# Antibody Fv variants against a MerR family regulator

The target is a MerR family transcriptional regulator from Lactobacillaceae, or possibly one domain of it. The site was a mostly helical surface with adjoining loops, where a hydrophobic patch lay beside several arginines.

Target sequence: MMNIAQVSEKFDITKETLRYWERSGLLPTIPRNESGYRDYGEYELNWIFFIQAMRKAGVSIEALVEFVELYRLKTDTRAAQKQLLVEQRDKLEQQKREIEKTLNYLNYKLDNFENHVLNYEIEKLHYKIDKKDQ

Starting Fv: VH: EVQLVQSGAEVKKPGASVKVSCKASGYTFTDYAIHWVRQAPGQGLEWIGGILPLFGLTIYRRKFQGRVTMTADTSTSTVYMELSSLRSEDTAVYYCAREYNDALRYWGQGTLVTVSS VL: DVQVTQSPSSLSASVGDRVTITCRSSQSFTDGDGYSYFSWYLHKPGKAPQLLIYETSKRASGVPDRFSGSGSGTDFTLTISSLQPEDFATYYCMQMGYRTNTFGQGTKVEIK

Folding the sequences together gives this model.
């Protein structure tokens, strides 16, 4: 069990942000101890980790809010929750493929650095018309 | 020191939109939510909504949902509130205020918005 | 939505009097949340509001100790122990709640 100051330090998130996340519905309501202070258990800490991990992976705040809203519904929304995660995974996989293509092109240019630096203008034209470069 | 400096007074006609700015300084802009509060003549304080610049996470009072948009520009440390479809009852002084300890600690100087024919 | 009812709507008092203003919220955060996001503000014409009390009972920096806050559940109180001439103002409470924040309608304190 951790207090808000310890959580703030552990995750490098300000106390104000943690409180706002709770009030906005991005976090569940945090239990209080007998003195009325927030008392974060493993469940609450895992939720904070999930939000941070998804944001670091590029998941939009809008998608996260939608996921949390489905989680809070009293009806079984597991299929809808899974579909949202599948959509985010597919989006990230597409971005990964685009990054890999760019990285491969850059590595090709680095491997042939001498030939391509001297032909800057031709390089721009070559890039547009020769997608089969080595 | 924390400062919030708002844009100048505006006069608008019914049906128009207004965009009020709130430039923040003296703290880490993305770490604290900024709220908008207004006071119409002869009325009390009314909360409109808030934004946490980190991720642009907004909350709007239901009354204003669909008419208000809040945005943050981290490059200028400025929050904007845009209110559309203006009516005469939207005439008010509009304040931005920065959150601290679940309260509105620091306030801008206020911006008078007048909506008249 | 949350309703916050503030009383009285106005009062007149003499310098040195004890003044009490109350707010009642239609909704409490104490179900699973033993902490209320309740604050009090002072507002004078032509000036921005000023925070007096946060977290129900904590005085903001620079606020004189004649101002105190108390309350729990849905009922909250601001007390001015000895009214001063500069305390002529309108006072507001505010509750920060789940996806909404609500001010009371205000209490105008007039120095007699």

All structures and binding outcomes described here are computational predictions, and none was measured. Binder residues carry H: or L: for the heavy or light chain, while target residues have no prefix. Numbering runs sequentially along each chain. Each step was built on, and compared with, the best design so far, called the baseline.

## The contact loops of both chains

Step 1 combined H:L52W with L:R99N, and predicted affinity decreased sharply. H:L52 had rested against Y20. L:R99 had hydrogen-bonded to the backbone of R23 and S24 and formed a salt bridge with E69. The variant could not be placed reliably on the target. Tryptophan may have crowded Y20, and asparagine may have been too short to replace arginine, but their effects could not be separated.

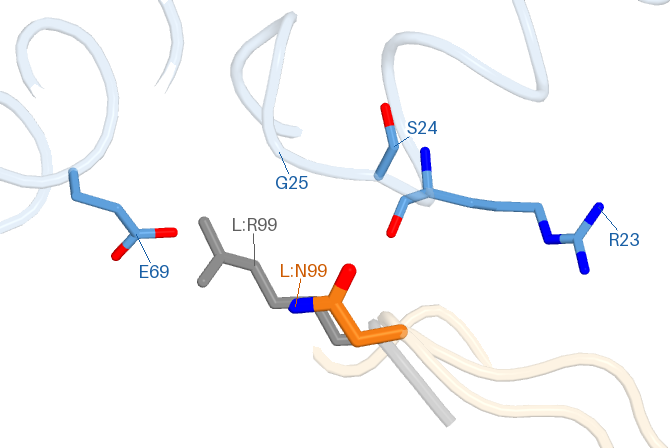
L:R99N near R23, S24 and E69, with the old side chain gray, the new one orange and target residues blue. Here and below, any dashes link polar atoms that lie close in one sampled model; the text follows the consensus of the predictions, so the two can differ.

In step 2, H:N101D left predicted binding unchanged. The asparagine had only grazed E16 and R19. Aspartate made a backbone hydrogen bond to E16 but also brought a negative charge close to that glutamate, so gain and cost may have cancelled. The swap was not kept.

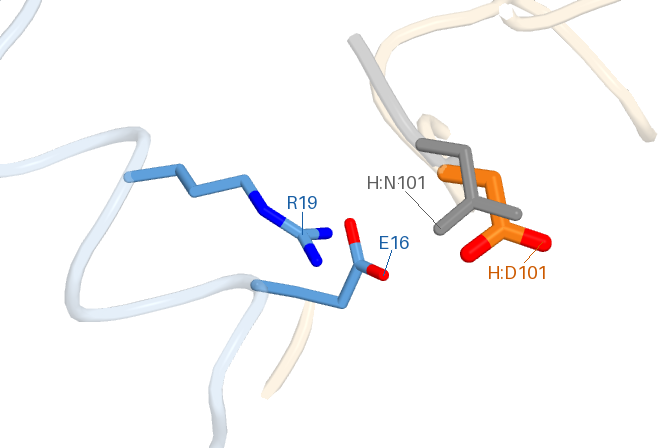
H:N101D beside E16 and R19.

Step 3 paired H:F55E with L:M96D and ranked about level with the baseline. H:F55 had packed against W21, R55 and I61. Glutamate still lay against R55 and I61, while hydrogen-bonding to W21 and forming a salt bridge with R55, so polar contacts may have compensated for the missing ring. Position L:96 barely reached R23 with either side chain. Elsewhere, H:D102 switched a salt bridge from R19 to R38. Neither swap was retained.

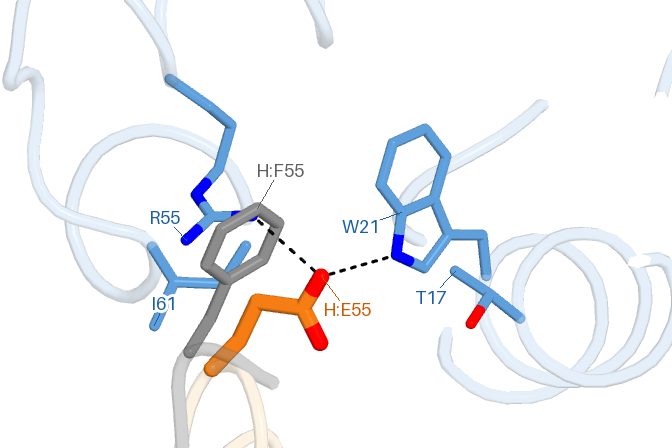
H:F55E among T17, W21, R55 and I61.

Step 4, H:D31Y with L:D33E, was computed to be neutral. H:Y31 stayed against T14 without the earlier backbone hydrogen bond. L:E33 gave up the salt bridge to R32 and leaned on the target's Y37 instead. These polar contacts seemed replaceable, and the baseline stood.

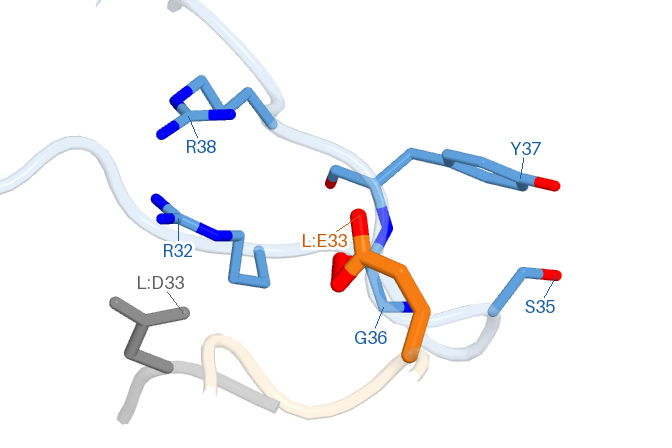
L:D33E near the target's R32, Y37 and R38, with the old binder laid onto the new pose.

## CDR-L3

With L:Y98Q in step 5, predicted binding was reduced. The tyrosine had packed against G25 and R72 and hydrogen-bonded to R72. No dependable model of the new complex emerged. Glutamine can form hydrogen bonds but lacks a broad, flat ring, which suggested that the packing mattered.

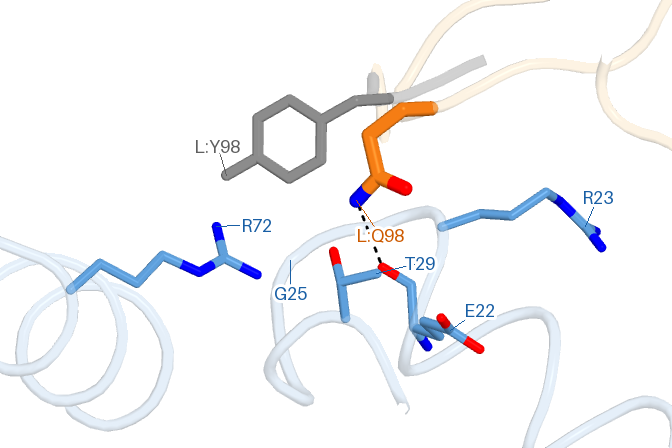
L:Y98Q near G25, T29 and R72.

Step 6 joined L:Y98D to L:R99Q and was expected to give a weaker binder. The pair removed both the ring against G25 and R72 and the positive charge facing E69. The binding geometry was again uncertain. Since replacing the tyrosine alone had already been unfavorable, the arginine's share remained unknown. The starting design was still the baseline.

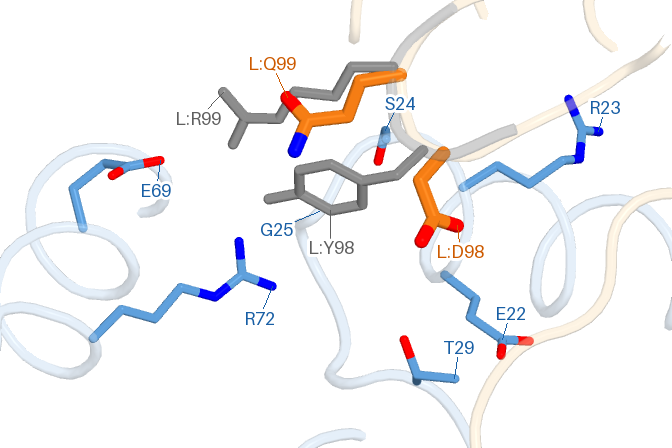
L:Y98D and L:R99Q with R23, S24, G25, E69 and R72.

## The heavy-chain loops along the target helix

In step 7, H:I51V made no appreciable difference to predicted affinity and was set aside. Both side chains scarcely met Y20, so removing one methyl group probably changed little at the interface.

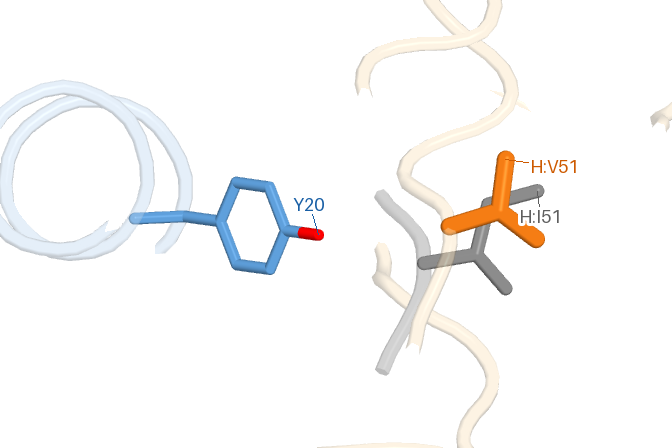
H:I51V near Y20.

Step 8 introduced H:D102E, and predicted affinity increased. Like the aspartate, the glutamate packed against R19 and formed salt bridges with R19 and R23, although it also approached the like-charged E16. The contacts alone did not explain the gain; the extra methylene may have let the carboxylate meet the arginines at a better angle. This variant became the baseline.

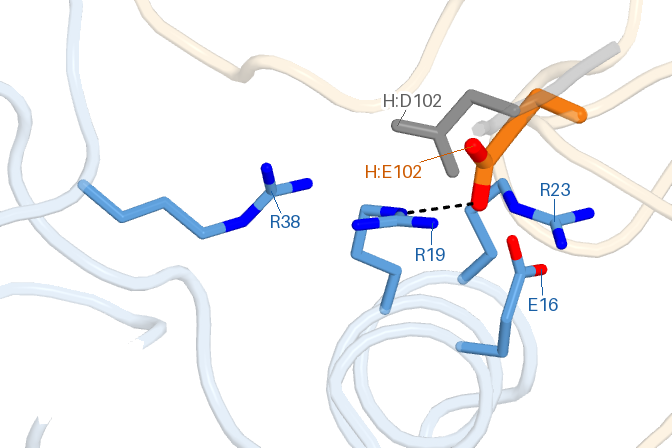
H:D102E among E16, R19, R23 and R38.

H:A33Y, in step 9, was computed to be strongly unfavorable and was discarded. The alanine's methyl group had sat directly against Y20, and the tyrosine variant yielded no trustworthy pose. A small residue in close contact often marks a tight space, and this one probably could not hold another ring.

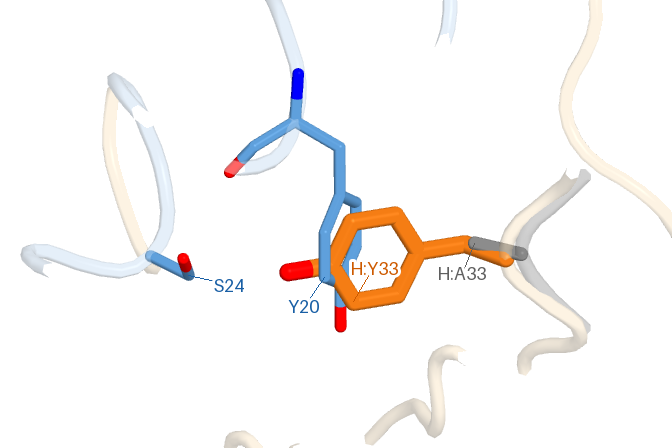
H:A33Y beside Y20 and S24, with the variant laid onto the earlier design's pose.

## CDR-L1

Step 10 made the swap L:Y37I, with predicted binding essentially unchanged. The tyrosine's hydrogen bond to R38 disappeared, and isoleucine found no lasting contact. Meanwhile H:E102 moved a salt bridge from R19 to R38, and H:G50 gained a backbone hydrogen bond to Y20, which may have offset the loss. The baseline kept its tyrosine.

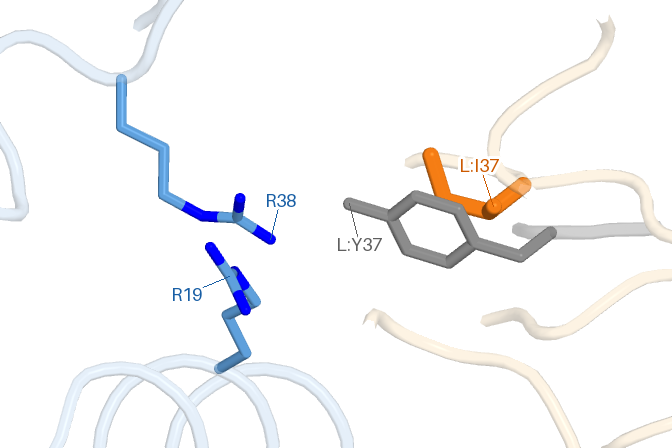
L:Y37I near R19 and R38.

## CDR-H2 and its neighboring loops

Step 11 combined H:F55D with H:Y100Q, and predicted binding was improved. H:D55 hydrogen-bonded to W21 and remained against I61, while the ring's packing on W21 and R55 was lost. Position H:100 only brushed E16 before and after. New links appeared elsewhere, from H:G50 to Y20, H:E102 to R38 and L:Y37 to R32. As in step 3, an acid seemed a suitable partner for the tryptophan's ring NH, but neither swap was tested alone. Both joined H:D102E in the baseline.

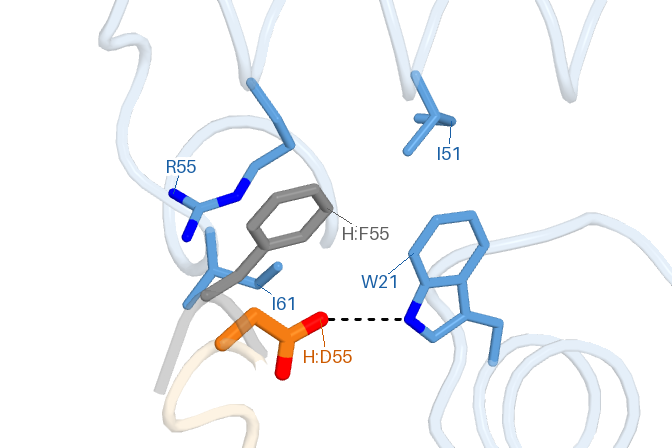
H:F55D with W21, R55 and I61.

In step 12, H:L52Y ranked far worse. The tyrosine still touched Y20 and added packing and hydrogen bonds with T17. However, the H:E102 salt bridge to R23, the H:G50 hydrogen bond to Y20 and the H:D31 contact with T14 all vanished. The larger ring apparently won its local contacts by disturbing the wider fit.

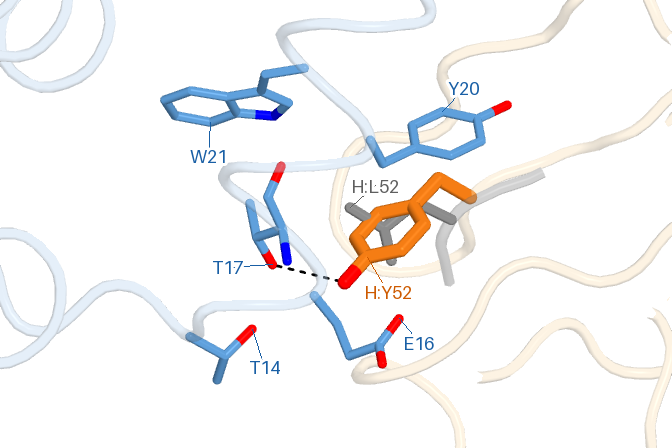
H:L52Y among T14, T17, Y20 and W21.

Step 13 paired H:L52T with H:N101D, and predicted affinity fell steeply. Threonine remained against Y20. H:D101 kept the backbone hydrogen bond to E16 and gained a salt bridge to R19, but put its charge near E16, and H:E102 again lost R23. The neutral result of step 2 cast suspicion on the smaller, more polar threonine. That comparison used an earlier baseline, though, so the added acid might also have contributed. Neither swap was carried forward.

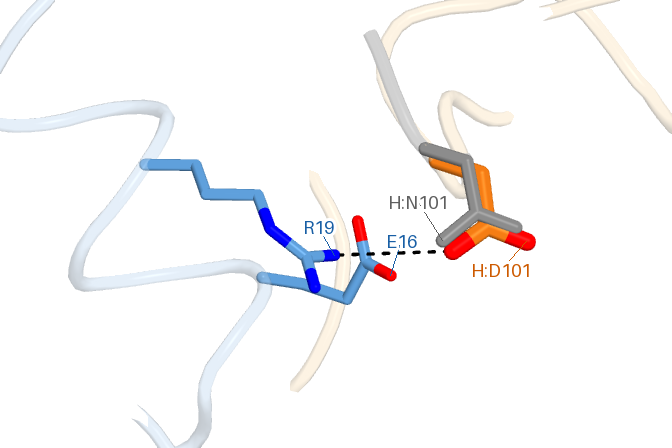
H:N101D with E16 and R19.

Step 14, H:Y32F, ranked about the same as the baseline and was not adopted. Either ring lay against E16, suggesting that the hydroxyl added little.

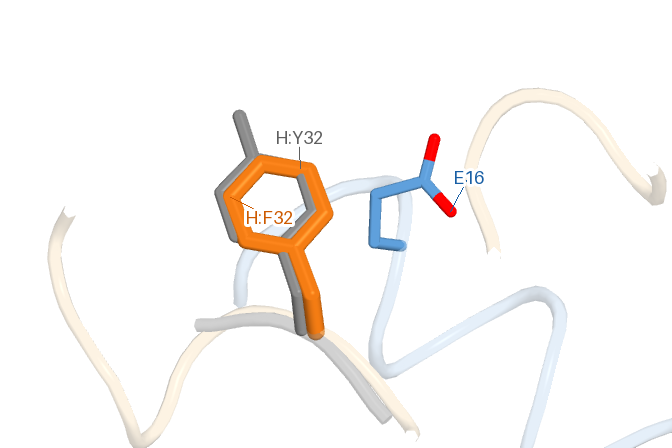
H:Y32F beside E16.

## The whole interface

The best design came from step 11 and carried H:F55D, H:Y100Q and H:D102E. It ranked far better than the start, and its interface was predicted with moderate confidence.

Final Fv: VH: EVQLVQSGAEVKKPGASVKVSCKASGYTFTDYAIHWVRQAPGQGLEWIGGILPLDGLTIYRRKFQGRVTMTADTSTSTVYMELSSLRSEDTAVYYCAREQNEALRYWGQGTLVTVSS VL: DVQVTQSPSSLSASVGDRVTITCRSSQSFTDGDGYSYFSWYLHKPGKAPQLLIYETSKRASGVPDRFSGSGSGTDFTLTISSLQPEDFATYYCMQMGYRTNTFGQGTKVEIK

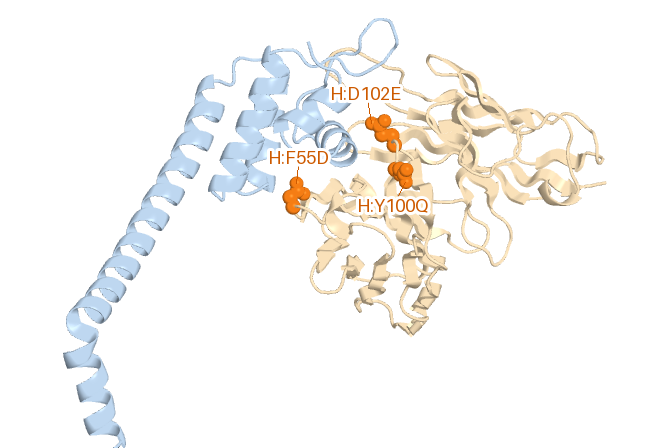
The final complex, with the target pale blue, the binder pale orange and side chains that differ from the start as orange spheres.

The predictions favored a snug, nonpolar surround for Y20, with small H:A33 and medium-sized H:L52 alongside the untested H:L57 and H:I59. They also favored acids facing the arginines: H:E99 paired with R23, and glutamate, preferred over aspartate at H:102, reached R23 and R38. Aspartate at H:55 suited W21, at least when accompanied by H:Q100. On the light chain, the aromatic L:Y98 was favored against G25 and R72, while L:R99, never changed alone, held the backbone of R23 and S24.

The swaps tried at H:31, H:32, H:51, L:33, L:37 and L:96 were tolerated in the variants that carried them. The changes to avoid, by these predictions, were bulky rings at H:33 or H:52, probably a small polar residue at H:52, loss of the ring at L:98, and new contacts gained at the expense of the H:E102 salt bridge to R23.